Client: My binder covers a mostly helical, positively charged patch and a neighbouring loop on a DUF2218 domain-containing protein from Gammaproteobacteria.

Target sequence: MIATTTVKTATPSKYINRLCKHFAHKVTVQYDDNQGEVIFNVGKGLIAKMADGLIMTAEADTQENLATVIEIMDRHFVRVAWQEELTLSWTKPSV

Starting binder: SLFEKEALEFFDFMDELGVEIENSPNFLELFEKEFYKYVKNLKYKDVFVKAFEKTMKKVEKLGPENVTYEEFDDIFVLDLVKALRKELRKQ

A model of the two together, with the target as the first chain:
Amino acid sequence: MIATTTVKTATPSKYINRLCKHFAHKVTVQYDDNQGEVIFNVGKGLIAKMADGLIMTAEADTQENLATVIEIMDRHFVRVAWQEELTLSWTKPSV
Amino acid sequence: SLFEKEALEFFDFMDELGVEIENSPNFLELFEKEFYKYVKNLKYKDVFVKAFEKTMKKVEKLGPENVTYEEFDDIFVLDLVKALRKELRKQ
């Protein structure tokens, strides 16, 4: 099960590095300037550079766990991107 | 800018301190002590102090014994982001 959100930004690598550095204090993270993978207990978060910004992906086995990964990613991205004044819209897979 | 640098370094400070104290039963006392020590000489300390004071009023109303570190952190990040954005508009 997956959900995605896209963010328009001129500085995608800045946010990839900030978010992944933040998560690396507590969980397994692999990242570079172009992408990051964060392993949570309940699922996985991905963040990657794209043409006009970045895309974030939440992955989990259940809808409840997916909602948890989305909440974690959303809350922490607002922290690292506080300058952008963004509201994220996550697209979930349809049933 | 110096404002943006202080904001970035403050979030790093919060992350590092959180790892040390999040499981301590007196984490609020420990956070407060280290927070005021950290911000004492910052140029933009008023931004951080005002946000922290707002957060602690909310924590006091909830009852400090009823608030986990995660709940405290969530409340403070929201108040801090609001304060940082207000200051950024002045820049």
């Amino acid at each position: 099960m997956i959900a995605t959100t896209t963010v328009k930004t001129a500085t995608p690598s800045k946010y990839i590095n900030r978010l992944c550095k933040h998560f690396a204090h507590k969980v397994t993270v692999q990242y570079d300037d172009n992408q990051g993978e964060v392993i949570f207990n309940v699922g996985k978060g991905l963040i990657a550079k794209m043409a006009d910004g970045l895309i974030m992906t939440a992955e989990a086995d259940t809808q409840e766990n997916l909602a948890t990964v989305i909440e974690i990613m959303d809350r922490h991205f607002v922290r690292v991107a506080w300058q952008e004044e963004l509201t994220l819209s996550w697209t979930k897979p349809s049933v | 800018s110096l404002f943006e640098k202080e904001a970035l370094e403050f979030f790093d400070f919060m992350d590092e301190l959180g790892v040390e104290i999040e499981n301590s039963p007196n984490f609020l006392e420990l956070f407060e002590k280290e927070f005021y020590k950290y911000v004492k000489n910052l140029k933009y300390k008023d931004v951080f102090v005002k946000a922290f004071e707002k957060t602690m009023k909310k924590v006091e109303k909830l009852g400090p014994e009823n608030v986990t570190y995660e709940e405290f952190d969530d409340i403070f990040v929201l108040d801090l982001v609001k304060a940082l954005r207000k200051e950024l508009r002045k820049q």

How do they meet?

Consultant: The binder's first helix runs along target R18, K21, H22 and H25, while its fourth meets target R75, R79 and E85. Hydrophobic side chains from both surround W82 in the target's loop. All structures and outcomes here are model predictions, untested by experiment.

Client: Does binding rise after the binder mutations E4F, A7W, D15S and V19N?

Consultant: No, predicted binding falls sharply. The original residues touch target Q83, W82, H22, H25 and R79. No reliable complex emerges, so crowding of target W82 by the new tryptophan is only a guess. The starting design remains the current lead.

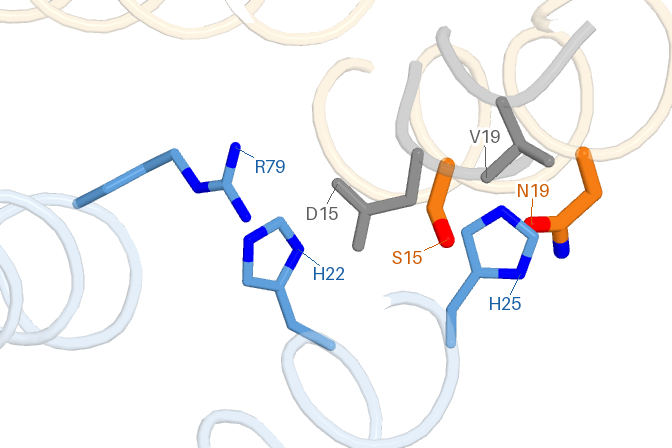
D15S and V19N beside target H22, H25 and R79, with old side chains gray, new ones orange and target residues blue. Here and below, any dashes link polar atoms that lie close in one sampled model; the text follows the consensus of the predictions, so the two can differ.

Client: Tighter or looser after M14F and D15E?

Consultant: Looser, by prediction. Binder M14 only grazes target R79, whereas D15 salt-bridges it and hydrogen-bonds to target H22. Larger side chains may fit poorly there, but the variant's placement is uncertain.

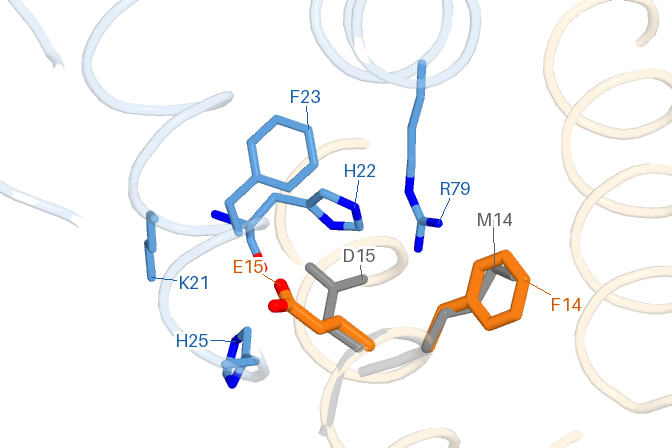
D15E and M14F laid onto the earlier design's pose, near target K21, H22, F23, H25 and R79.

Client: Do E22H and L84A improve binding?

Consultant: No, they worsen computed binding. They remove an acid paired with target K26 and shorten a side chain resting against target W82. Either loss could matter, though no dependable structure shows which.

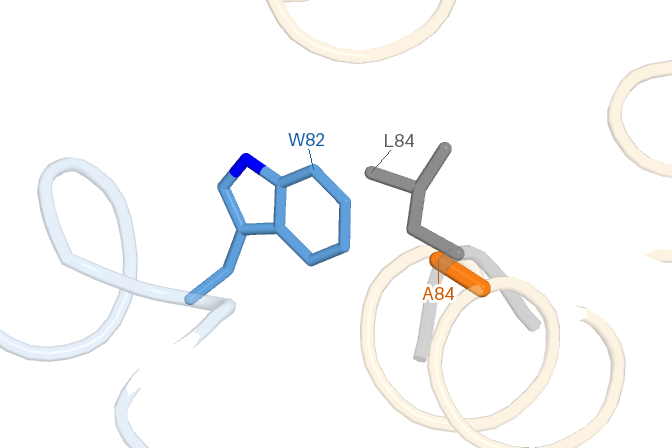
L84A beside target W82.

Client: Is F11I with D15N and V81L an upgrade?

Consultant: No, a predicted downgrade. Binder F11 and V81 both lie against target W82, and asparagine lacks the charge that pairs D15 with target R79. The new contacts can't be placed reliably.

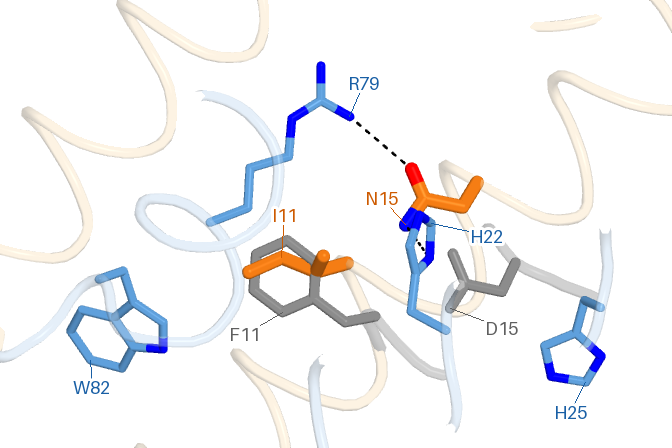
D15N and F11I near target H22, H25, R79 and W82.

Client: How would you rate L8D, D73A, V77Y and L84M?

Consultant: Beneficial, most likely: the predicted gain is large, making this the current lead. Where leucine merely touches target R18, D8 forms a salt bridge. Y77 and M84 keep the packing against target R79 and W82 respectively. Binder positions 73 and 15 lose their salt bridges to R79, and F11 its contact there, while D74 gains a bridge. Charge pairing and a broad ring against arginine plausibly help, but this step isolates neither.

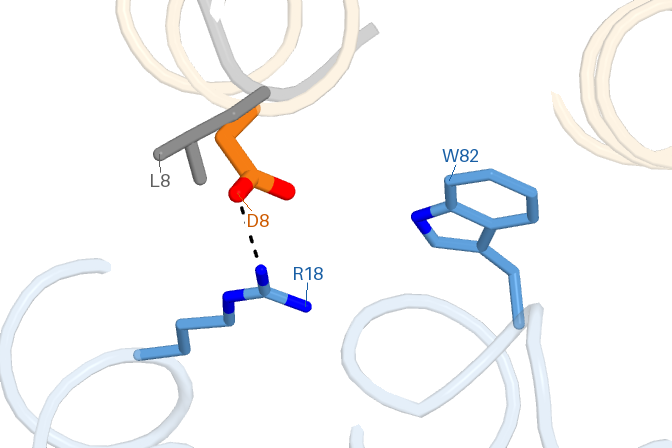
L8D near target R18 and W82.

Client: Should the L42R, Y77V and M84L variant bind worse than the current lead?

Consultant: Yes, it is expected to bind worse. Binder position 42 stays off the interface, and L84 still meets target W82. Valine hardly reaches target R79, whose salt bridge shifts from binder D74 back to D15. Losing the ring is a plausible cause.

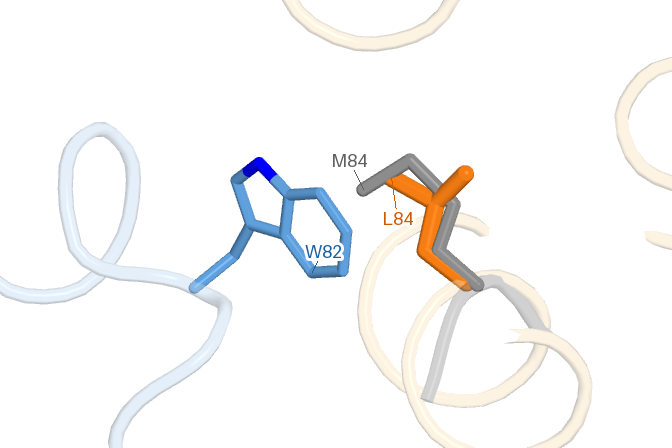
M84L beside target W82.

Client: Does binding rise after E4L and Y77N?

Consultant: No, predicted binding falls. Binder E4 only brushes target Q83, while leucine lies against both Q83 and W82. N77 still touches target R79, but perhaps offers less surface than tyrosine.

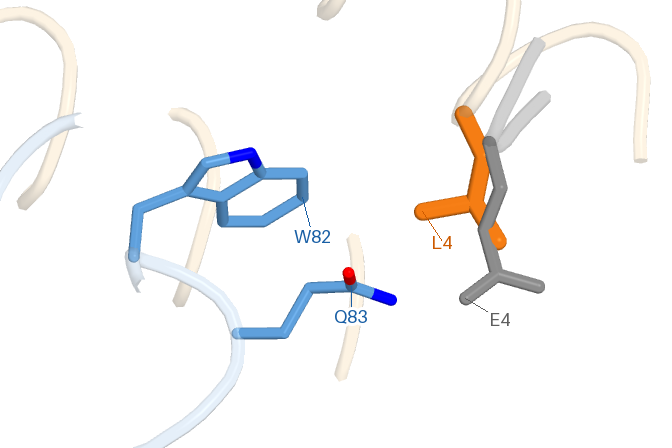
E4L beside target W82 and Q83.

Client: Tighter or looser after D15S alone?

Consultant: Looser, in the model. Serine keeps the hydrogen bond to target H22 and the contact with H25, but loses aspartate's packing against H22. Its smaller size or missing charge may be the cost in this setting.

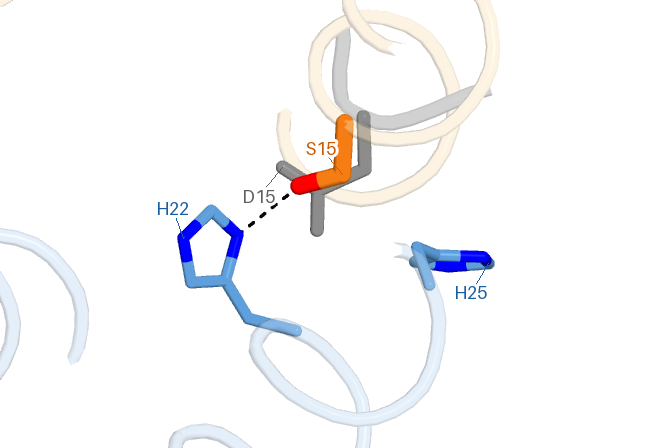
D15S beside target H22 and H25.

Client: Do D8A, V19M, E70M and Y77F improve binding?

Consultant: No, predicted binding is much worse. Alanine cannot salt-bridge target R18, and phenylalanine drops the hydroxyl from the ring beside target R79. Binder V19 and E70 have only marginal contacts beforehand. I suspect the lost bridge, but there is no trustworthy complex to check.

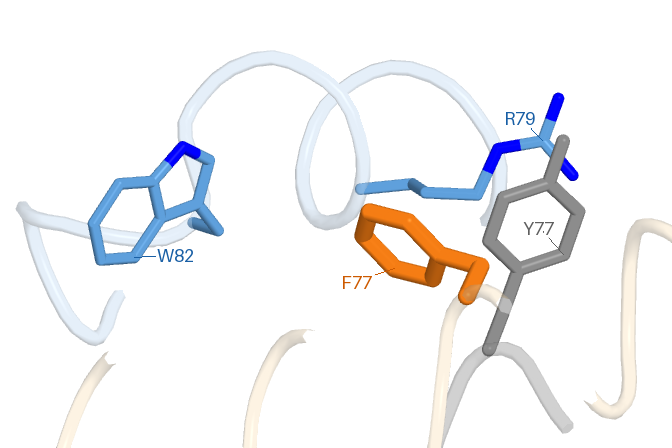
Y77F near target R79 and W82.

Client: Is E4I with D8N, D74L and L88E an upgrade?

Consultant: No, a large predicted downgrade, with no settled arrangement. The mutations remove acids paired with target R18, R75 and R79, and put a charge where leucine meets target W82. Any of these could hurt.

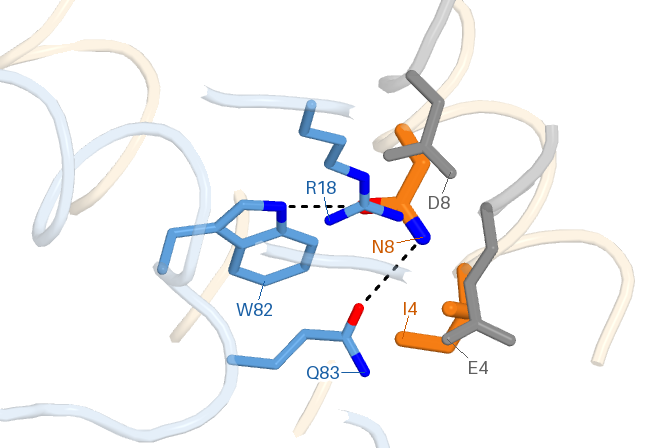
D8N and E4I near target R18, W82 and Q83.

Client: How would you rate K43P?

Consultant: Beneficial, most likely; predicted binding improves, and it joins the current lead. Neither residue makes a lasting target contact, so the interface doesn't explain it. Proline might stiffen this binder loop.

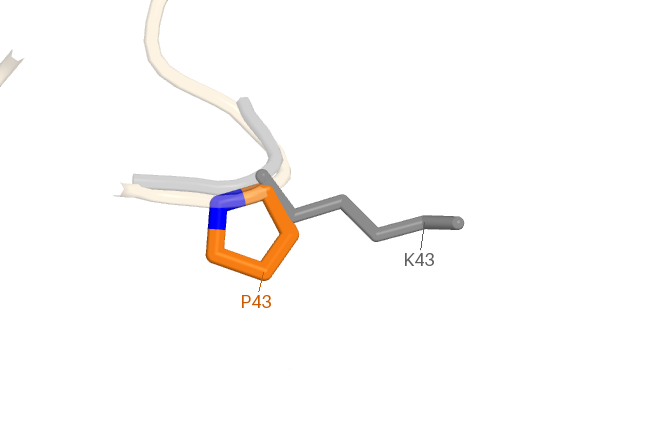
K43P, with no target residue close enough to draw.

Client: Should V49I, V81A and L88V together bind worse than the current lead?

Consultant: No, they are expected to bind better, and all carry forward. Binder I49, in the third helix, stays off the interface. A81 now barely reaches target W82, which binder A7 leaves, while V88 keeps W82 but loses Q83. Binder E4 and E70 gain salt bridges to target K14 and R79 respectively. Smaller side chains may let the helices settle differently.

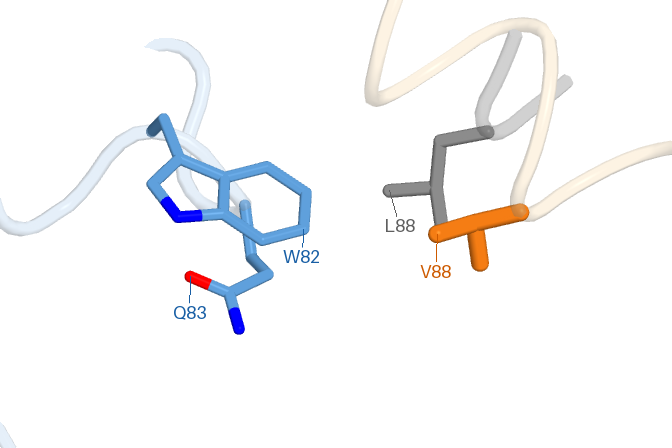
L88V beside target W82 and Q83.

Client: Does binding rise after Y77V alone?

Consultant: No, computed binding falls steeply. Valine still touches target R79, but binder F11 loses that residue and V88 loses target W82, despite new contacts elsewhere. This step isolates tyrosine's value: its flat ring probably supports the arginine better than a short, branched side chain.

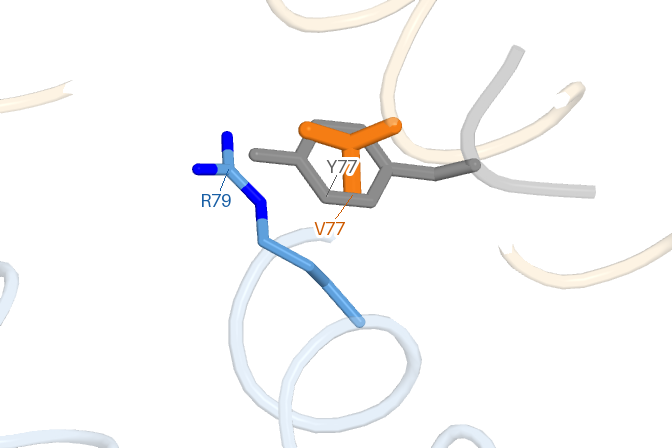
Y77V beside target R79.

Client: Tighter or looser after E16H, D74E and R85V?

Consultant: Much looser, by prediction. Binder position 16 keeps touching target H25. E74 loses the salt bridge to target R79 and approaches target E71, a like charge. Valine retains packing but loses arginine's hydrogen bond to the target W82 backbone and its salt bridge to target E85. Both sites look costly.

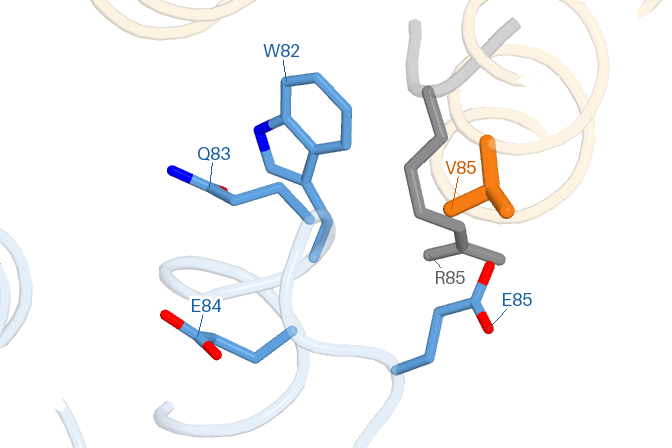
R85V near target W82, Q83, E84 and E85.

Client: Do E16K, L30E and Y77V improve binding?

Consultant: No, modelled binding is far worse. Binder position 30 stays off the interface, while K16 and V77 still touch target H25 and R79 respectively. Binder E70 loses its bridge to R79. Since Y77V alone does comparable harm, this says little about the other mutations.

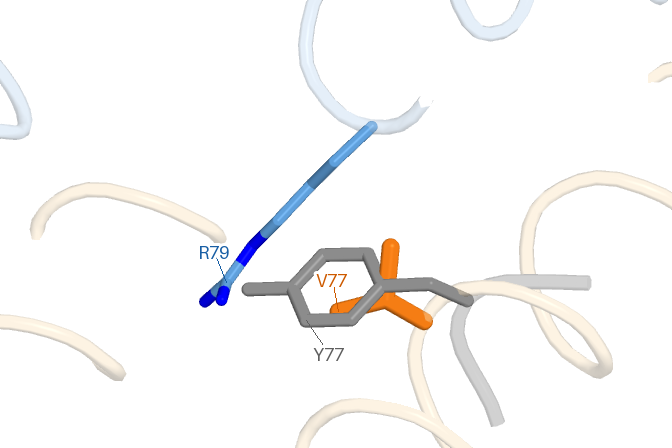
Y77V beside target R79.

Client: Is D8E with A73D and V88L an upgrade?

Consultant: No, a predicted downgrade. E8 keeps the bridge to target R18, D73 gains one to target R79, and L88 adds contact with target Q83. However, binder F11 and E70 both lose R79, so the added contacts may displace more useful ones.

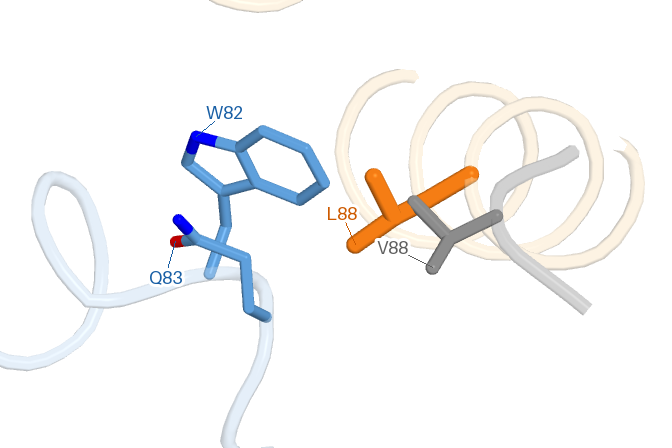
V88L beside target W82 and Q83.

Client: How would you rate D15S with E16K?

Consultant: Beneficial, most likely; computed binding improves, giving a new current lead. S15 keeps aspartate's contacts with target H22 and H25, and K16 still rests on H25. Binder D12 trades its salt bridge with target K21 for a hydrogen bond to H25, which binder V19 now also meets. Because D15S alone hurts in an earlier design, its effect probably depends on K16 or the intervening mutations.

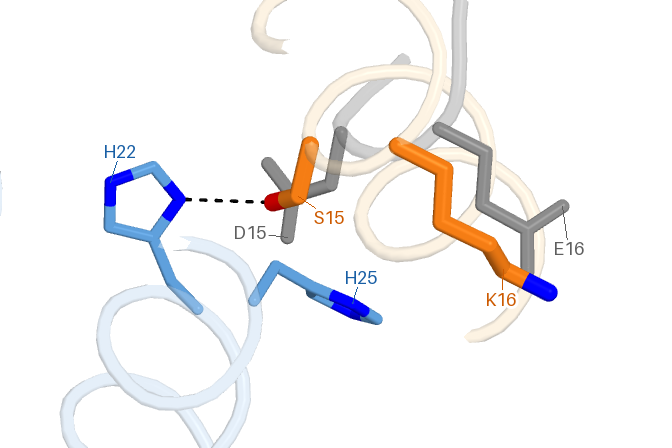
D15S and E16K beside target H22 and H25.

Client: Should the F3L, S15D, M84L and V88L variant bind worse than the current lead?

Consultant: Yes, it is predicted to bind far worse. Binder position 3 loses a faint touch on target W82, while the other mutated positions keep their partners. Binder F11 leaves target R79 and V80, and binder E70 loses its bridge to R79, suggesting an indirect cost from shifted packing.

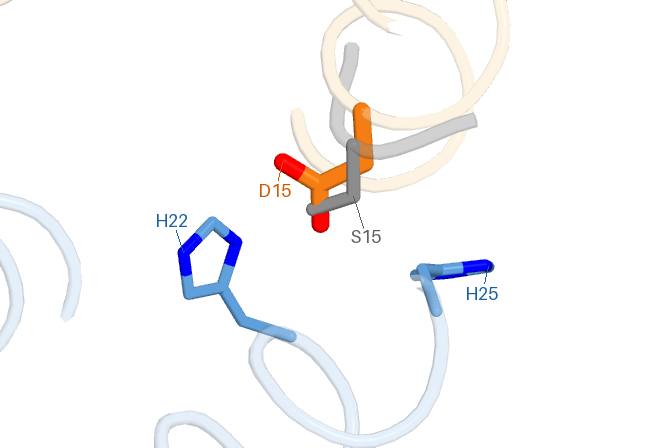
S15D beside target H22 and H25.

Client: Which design comes out best?

Consultant: The one carrying L8D, D15S, E16K, K43P, V49I, D73A, V77Y, V81A, L84M and L88V. It is predicted to bind far better than the start, with a confidently modelled interface.

Final sequence: SLFEKEADEFFDFMSKLGVEIENSPNFLELFEKEFYKYVKNLPYKDVFIKAFEKTMKKVEKLGPENVTYEEFADIFYLDLAKAMRKEVRKQ

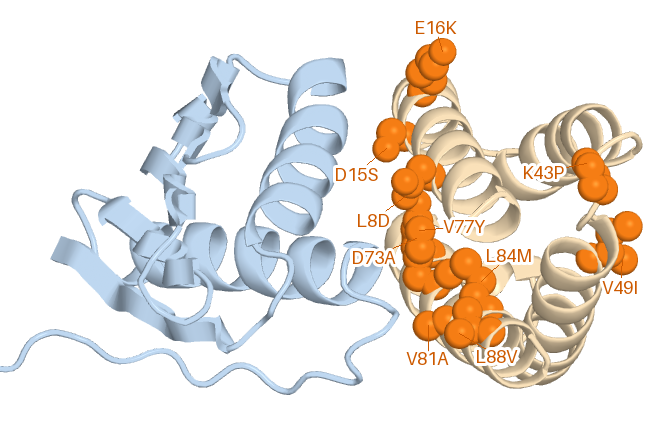
The whole final complex, target pale blue and binder pale orange, with side chains that differ from the start as orange spheres.

Client: What does this target want from a binder?

Consultant: The predictions favor acids facing its basic residues: binder E4 and D8 at target K14 and R18, binder E22 at target K26, and binder E70 and D74 around target R75 and R79. They also favor aromatic packing on R79, from binder F11 and especially Y77, whose value a single mutation supports.

Around target W82, they favor binder F11, a flexible M84 and small hydrophobic residues at 81 and 88, with R85 hydrogen-bonding to the target backbone. At target H22 and H25, the best design uses hydrogen bonds from S15 and D12, with K16 and V19 packed alongside. Most of these preferences come from grouped mutations, so individual credit is uncertain. Away from the interface, binder P43 helps on its own.

The predictions argue against replacing binder Y77, stripping the paired acids or R85, bringing an acid close to target E71, or restoring leucine at binder 84 and 88. Judge any added contact by what it displaces, particularly around target R79.